Designing a minibinder against a chlamydial outer membrane protein

The target is a protein from Chlamydiia that contains an outer membrane beta-barrel domain. The binding site is a largely hydrophobic stretch of beta strands and adjoining loops, bordered by polar and charged side chains.

Target sequence: MNILKKIIITLLLSASTAGLYGEEQVTNNYNYAGFGAGLPTLLSLKIGHREQVGHHGFEYGVGITPLIVVTEFHGFASYLYYPKPNLDSQTYLGVGLKAGGFMRKHHGKFGYVAPGFLIGKEFVTNTGSRRFMQVAVGVGAQTKKGFKNFSSISFSYGFAF

The binder has 63 residues and lays two helices across this site.

Starting sequence: DDDDEDDKFDTLLFLAGVIGAAKIALEYYENDDDLDDEEKEAFRIAYLISVTIAIKAMIKTLN

In silico complex, binder last:
């Protein structure tokens, strides 16, 4: 039933890793934990996974803001582009999507979707720990009646585990 | 090496930026009349947690 889609996805991933020119490509993947500060959540804690083949990367994960009176939960996925791949220290740009919800003790619940852009730097410390820092900006839309837009900005720092 | 020192400097500057961003967000919510006192207190706590995590990450970067 989805076997053709699985084959196509596998071939696309293989073509991305192999390259038509036969050059060896930078490859990496890792899990990470991170935190961020910004709007609208002030504090965000994340766990995610990031993959890279050459210039191309993909990440996905979940994040929360675990304040008792205000709680937020979301999933995210992003495409990353590394102009100069270098696993020791590399800059990246990205586009991504965040979708989740807010639960406020006195104001009910609502969901949201927020496409956005990000820029970041990923590197390995002298102790071998992989880290990243990034800034993301986006525009979100709430899914409750009256459809309200909001701007988001986030400064995130992450570390691989 | 030069790359390692650049990464360290960039990390410290970025984490200072995280603290600044958290402070700006806190001020935004302190001035929001639609938030009640419990919600404003929750954001004060979130700010303190953010600053604490950022400072611990700075200390780790300096060692």
């Amino acid at each position: 039933m989805n076997i053709l889609k699985k084959i196509i996805i596998t071939l696309l991933l293989s073509a991305s890793t192999a390259g038509l020119y036969g050059e060896e490509q930078v490859t990496n993947n890792y899990n990470y934990a991170g935190f961020g500060a910004g709007l609208p959540t002030l504090l965000s804690l994340k766990i995610g996974h990031r993959e890279q083949v050459g210039h191309h990367g993909f990440e996905y994960g979940v994040g929360i803001t675990p304040l008792i009176v205000v709680t937020e939960f979301h999933g995210f996925a992003s495409y990353l582009y590394y102009p100069k791949p270098n696993l020791d220290s590399q800059t990246y740009l990205g586009v991504g999507l965040k979708a989740g919800g807010f639960m406020r003790k006195h104001h009910g619940k609502f969901g949201y979707v927020a496409p956005g852009f990000l820029i970041g730097k990923e590197f390995v410390t002298n102790t071998g720990s992989r880290r990243f820092m990034q800034v993301a900006v986006g525009v979100g839309a709430q899914t409750k009646k009256g459809f309200k837009n909001f701007s988001s900005i986030s400064f995130s720092y992450g570390f691989a585990f | 090496d030069d790359d390692d020192e650049d990464d360290k400097f960039d990390t410290l500057l970025f984490l200072a930026g995280v603290i600044g961003a958290a402070k700006i967000a806190l001020e935004y919510y302190e001035n929001d009349d639609d938030l009640d006192d419990e919600e404003k207190e929750a954001f004060r706590i979130a700010y303190l947690i953010s600053v604490t995590i950022a400072i611990k990450a700075m200390i780790k970067t300096l060692n």

All structures and binding outcomes here are computer predictions, not laboratory measurements. Each trial makes substitutions in the best binder so far, called the parent, and is compared with it.

Trial 1 puts glutamine in place of Leu26 and lysine in place of Glu38, and predicted affinity is far lower. In the parent, Leu26 rests against the target's Leu42, while Glu38 touches the target's Val69, forms a salt bridge with its Lys105 and hydrogen-bonds to its His106. Reversing that charge could turn attraction into repulsion, but the new complex cannot be modelled reliably, and either substitution may be responsible.

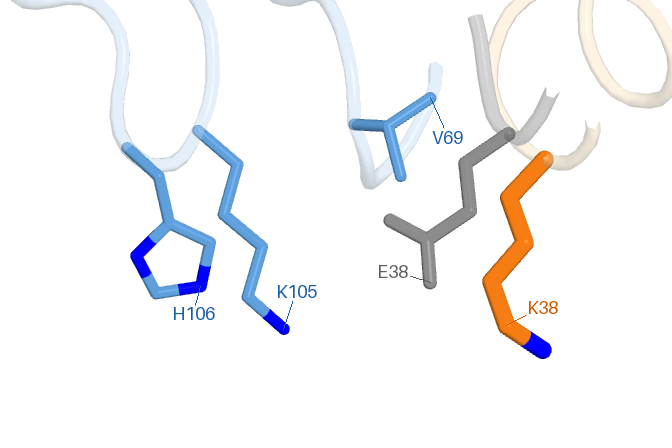
Lysine (orange) in place of Glu38 (gray), with the target's Val69, Lys105 and His106 in blue. These views use one predicted model apiece and draw its polar contacts as dashes; the discussion ignores those that don't recur across predictions.

In trial 2, isoleucine in place of Ala21 gives higher predicted affinity. The alanine, on the first helix, reaches only the target's Phe155, whereas isoleucine also reaches its Ala37. The larger hydrophobic side chain probably fills spare room over the strands. Although the binder's Glu38 loses its hydrogen bond to the target's His106, Ile21 is carried forward.

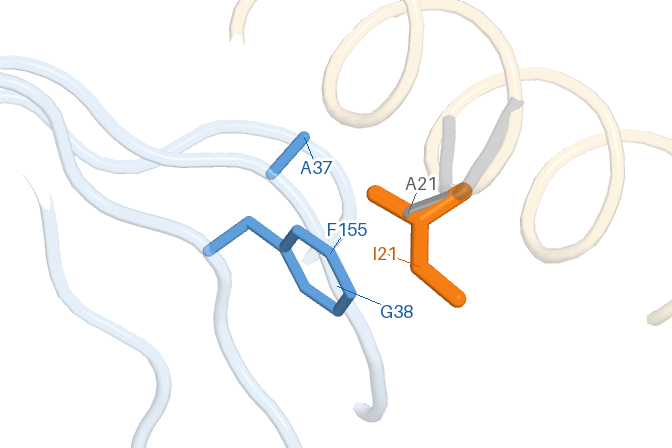
Isoleucine in place of Ala21, with the target's Ala37, Gly38 and Phe155.

Trial 3 combines isoleucine in place of Leu26 with valine in place of Ala46, and predicted affinity is much lower. Leu26 only grazes the target's Leu42, while Ala46, on the second helix, nestles against the target's Leu43 and Leu67. Valine may crowd that spot, and both new residues are beta-branched, which helices tend to disfavor. No dependable structure emerges to test either idea.

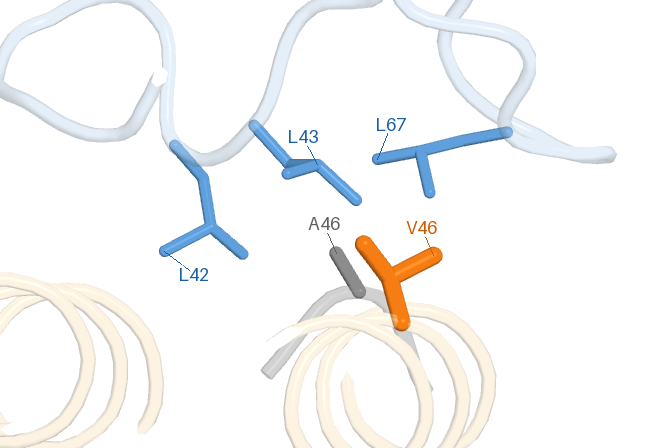
Valine in place of Ala46, with the target's Leu42, Leu43 and Leu67.

With lysine in place of Gly17, trial 4 leaves predicted affinity about the same. The glycine, on the first helix, scarcely reaches the target's Phe155, and the lysine lies against it. The added contact brings no evident benefit, so the parent stays.

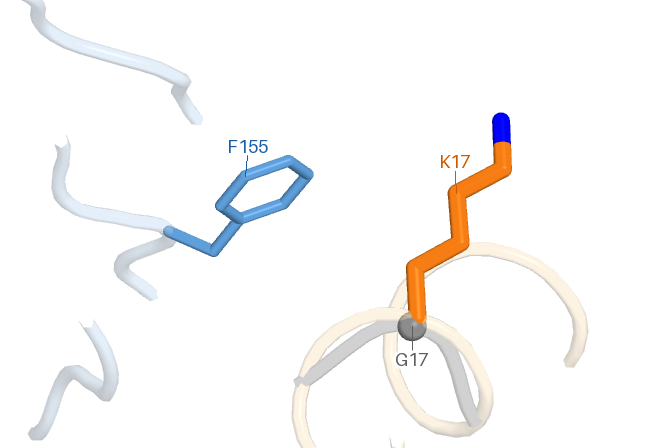
Lysine in place of Gly17, with the target's Phe155.

Trial 5 introduces lysine in place of Asp3 and glutamate in place of Lys60, and predicted affinity is higher. Asp3, near the binder's amino terminus, has no lasting contact. Lys3 leans on the target's Asp88 and Ser89 and hydrogen-bonds to the backbone of its Asp88 and Val124. Position 60 only brushes the target in either form. Lys3 therefore seems the likelier contributor, though it is not tested alone. Both substitutions enter the parent.

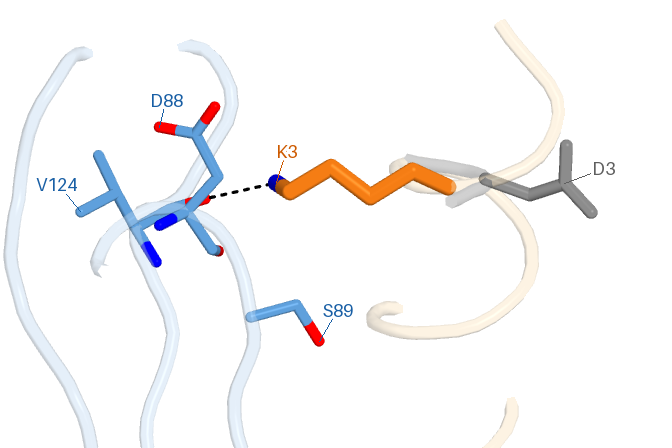
Lysine in place of Asp3, with the target's Asp88, Ser89 and Val124.

Serine in place of Lys3 and alanine in place of Ile21 make predicted affinity lower in trial 6. Serine, apparently too short, loses the lysine's hold on the target backbone, and alanine keeps the target's Phe155 but gives up its Ala37. Both losses may matter, and a firmer contact between the binder's Leu26 and the target's Leu42 does not compensate.

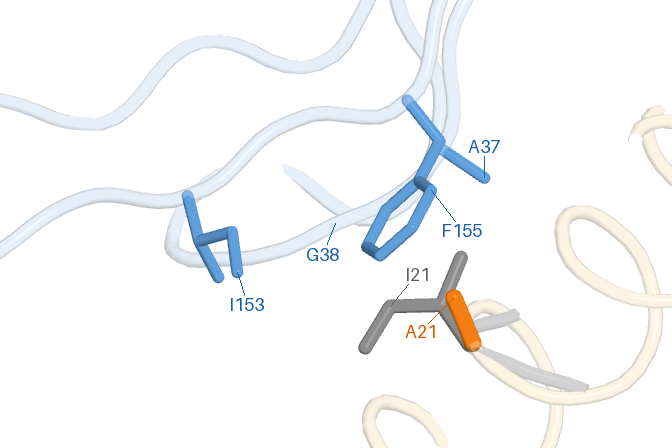
Alanine in place of Ile21, with the target's Ala37, Gly38, Ile153 and Phe155.

Trial 7 has glutamine in place of Lys3 and asparagine in place of Asp7, with predicted affinity essentially unchanged. Gln3 keeps the hydrogen bond to the target backbone at Asp88, though not at Val124. Asn7 still meets the target's Ser89 and Phe123, and trades a salt bridge to its Lys121 for a hydrogen bond. Neutral polar groups seem able to stand in for this pair of charges. The parent is retained.

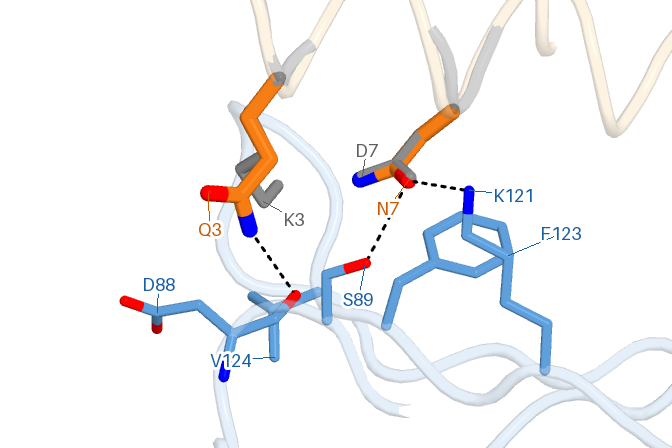
Glutamine in place of Lys3 and asparagine in place of Asp7, old binder overlaid on the new pose, with the target's Asp88, Ser89, Lys121, Phe123 and Val124.

In trial 8, glutamine in place of Phe14 sends predicted affinity far lower. From the first helix, the phenylalanine spreads across the target's Met133, Gln134, Phe155, Ser156 and Tyr157. The variant cannot be placed on the target with confidence, presumably because a flexible polar side chain cannot replace that broad aromatic surface.

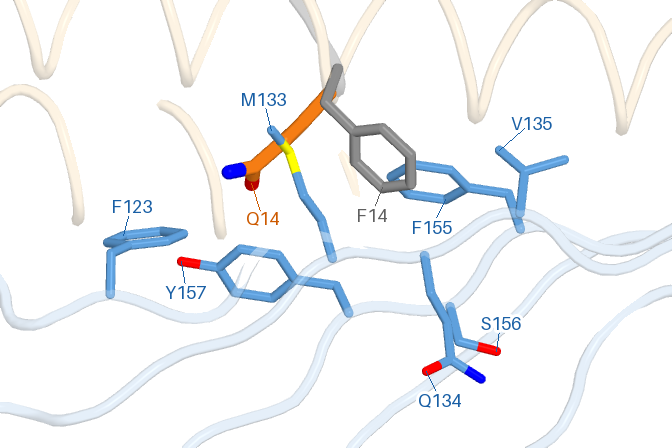
Glutamine in place of Phe14, with target residues including Met133, Gln134, Phe155, Ser156 and Tyr157.

Methionine in place of Ala54, in trial 9, makes predicted affinity much lower. Either residue touches the target's Phe35 from the second helix, but contacts shift elsewhere. The binder's Phe14, Val18 and Ala25 lose the target's Tyr157, Phe35 and Leu42, respectively, while other contacts form. This suggests that the extra bulk disturbs how the helices sit.

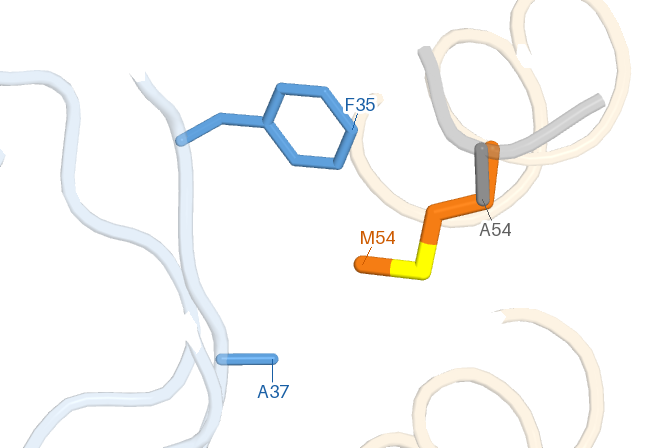
Methionine in place of Ala54, with the target's Phe35 and Ala37.

Trial 10 puts leucine in place of Ile53, and predicted affinity comes out higher. Both isomers lie against the target's Phe35. The binder's Tyr47 gains contact with the target's Leu42, while the binder's Leu15, Val18 and Ala54 draw away from Phe35. These contacts do not clearly explain the result, although leucine generally suits a helix better. Leu53 joins the parent.

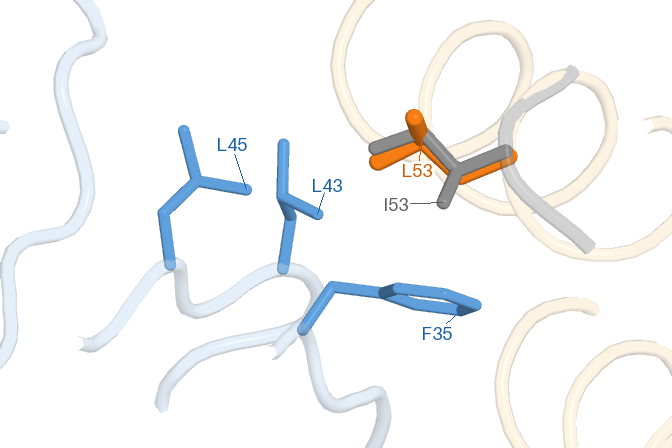
Leucine in place of Ile53, with the target's Phe35, Leu43 and Leu45.

With aspartate in place of Glu27, predicted affinity holds steady in trial 11. Neither acid engages the target consistently from this spot on the first helix, which probably explains the tolerance. The binder's Tyr47 slips off the target's Leu42 at no apparent cost, and the substitution is not kept.

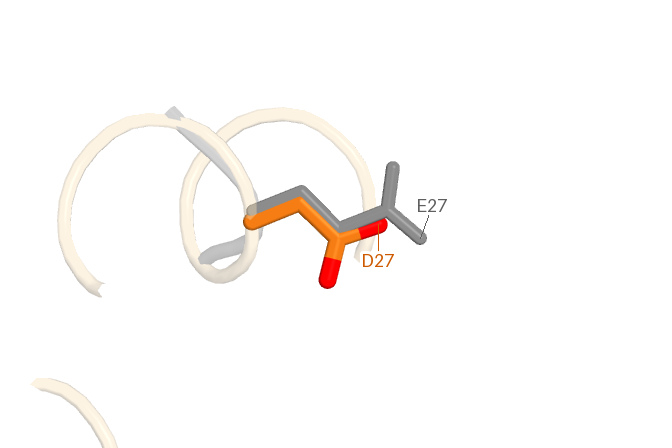
Aspartate in place of Glu27, with no target residue near enough to draw.

Trial 12, valine in place of Ser50, yields similar predicted affinity. The serine only skims the target from the second helix, whereas valine settles onto its Ala37 and Leu43. Meanwhile the binder's Ile21 loses the target's Ala37 and Gly38, so the two side chains may compete for one patch. The parent keeps serine.

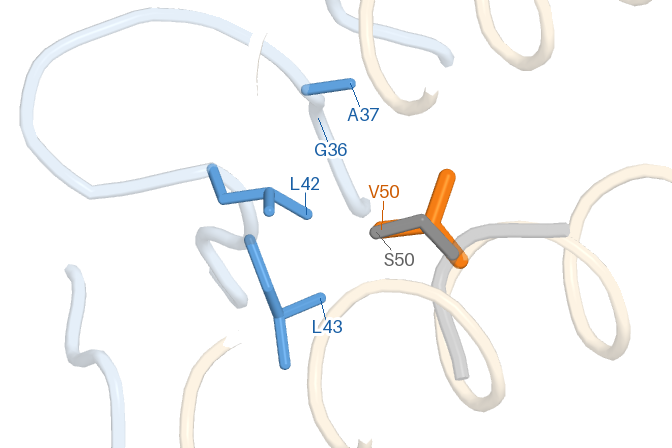
Valine in place of Ser50, with the target's Gly36, Ala37, Leu42 and Leu43.

In trial 13, threonine in place of Val18 makes no appreciable difference to predicted affinity. Valine lightly touches the target's Phe35, Ala37 and Phe155. The similarly shaped threonine sits more firmly on Phe155, while the binder's Ile21 loses the target's Gly38. Such small adjustments may cancel, and valine stays.

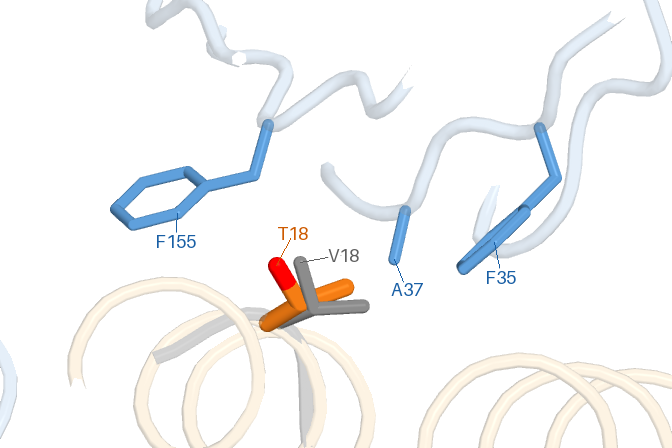
Threonine in place of Val18, old binder overlaid on the new pose, with the target's Phe35, Ala37 and Phe155.

Trial 14 pairs threonine in place of Tyr29 with aspartate in place of Leu53, and predicted affinity is far lower. Tyr29 covers the target's Leu39 and Pro40 and hydrogen-bonds to the proline's backbone, all of which threonine loses. Asp53 still meets the target's Phe35, but burying a charge against an aromatic ring is usually costly. Either change could account for the drop.

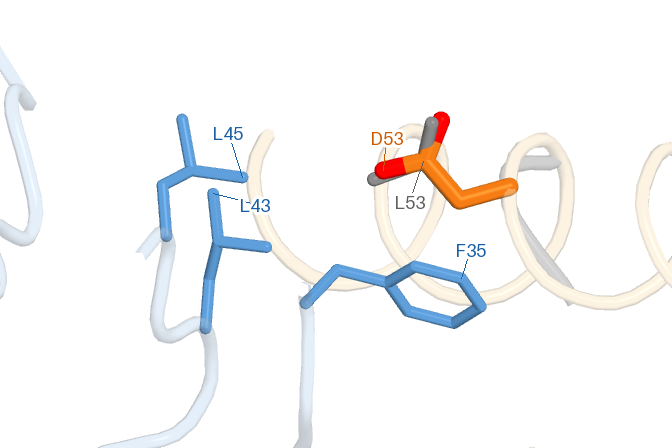
Aspartate in place of Leu53, with the target's Phe35, Leu43 and Leu45.

Tyrosine in place of Leu26 and phenylalanine in place of Leu35 leave predicted affinity level in trial 15. Position 26 still only grazes the target's Leu42. In the binder's loop, the new phenylalanine reaches the target's Arg104, where leucine has no stable contact. This peripheral contact seems to add little, and neither substitution is adopted.

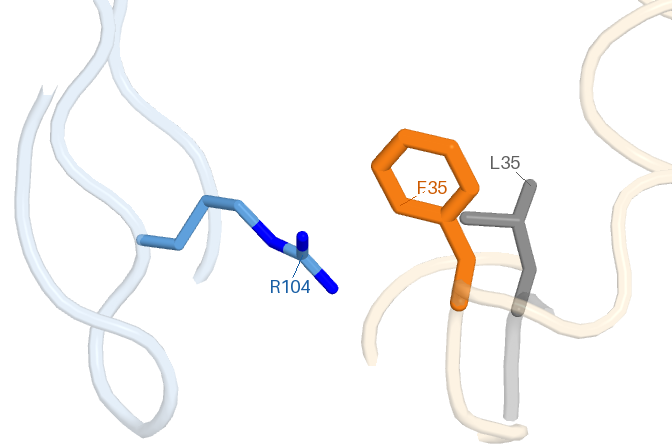
Phenylalanine in place of the binder's Leu35, with the target's Arg104.

Trial 16 puts methionine in place of Ala57, and predicted affinity is about the same. Alanine touches the target's Tyr157, and methionine extends to its Phe35 and Phe159 too. There appears to be room late in the second helix, but no reward for filling it, so the parent stands.

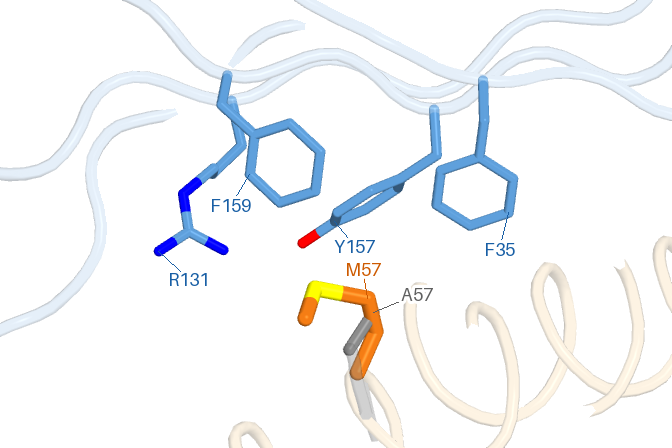
Methionine in place of Ala57, with the target's Phe35, Arg131, Tyr157 and Phe159.

The best design overall comes from trial 10 and carries Lys3, Ile21, Leu53 and Glu60. Its predicted affinity is far higher than that of the starting binder, and its interface is modelled with confidence.

Final sequence: DDKDEDDKFDTLLFLAGVIGIAKIALEYYENDDDLDDEEKEAFRIAYLISVTLAIKAMIETLN

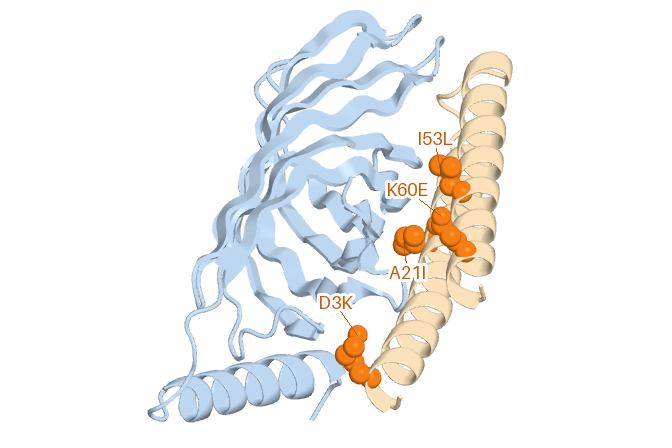
The final complex, with the target pale blue, the binder pale orange and side chains that differ from the start as orange spheres.

Against this target, the predictions favor a closely fitted hydrophobic face. On the binder, that means an aromatic ring at position 14 over the target's Met133 and Phe155, isoleucine at 21 over its Ala37, and leucine at 53 against its Phe35. Position 54 is best kept small. The binder's Ala46, Tyr29 and Glu38 also look worth preserving, though each is changed only alongside another residue.

At the polar edge, the predictions favor a long hydrogen-bond donor at binder position 3 and a partner for the target's Lys121 at position 7, neither necessarily charged. They argue against polar replacements for the interface aromatics and bulk at tight positions and, more tentatively, against an acid beside the target's Phe35 or a positive charge facing its Lys105. Extra contact alone, as at binder positions 17, 50 and 57, does not make predicted affinity higher.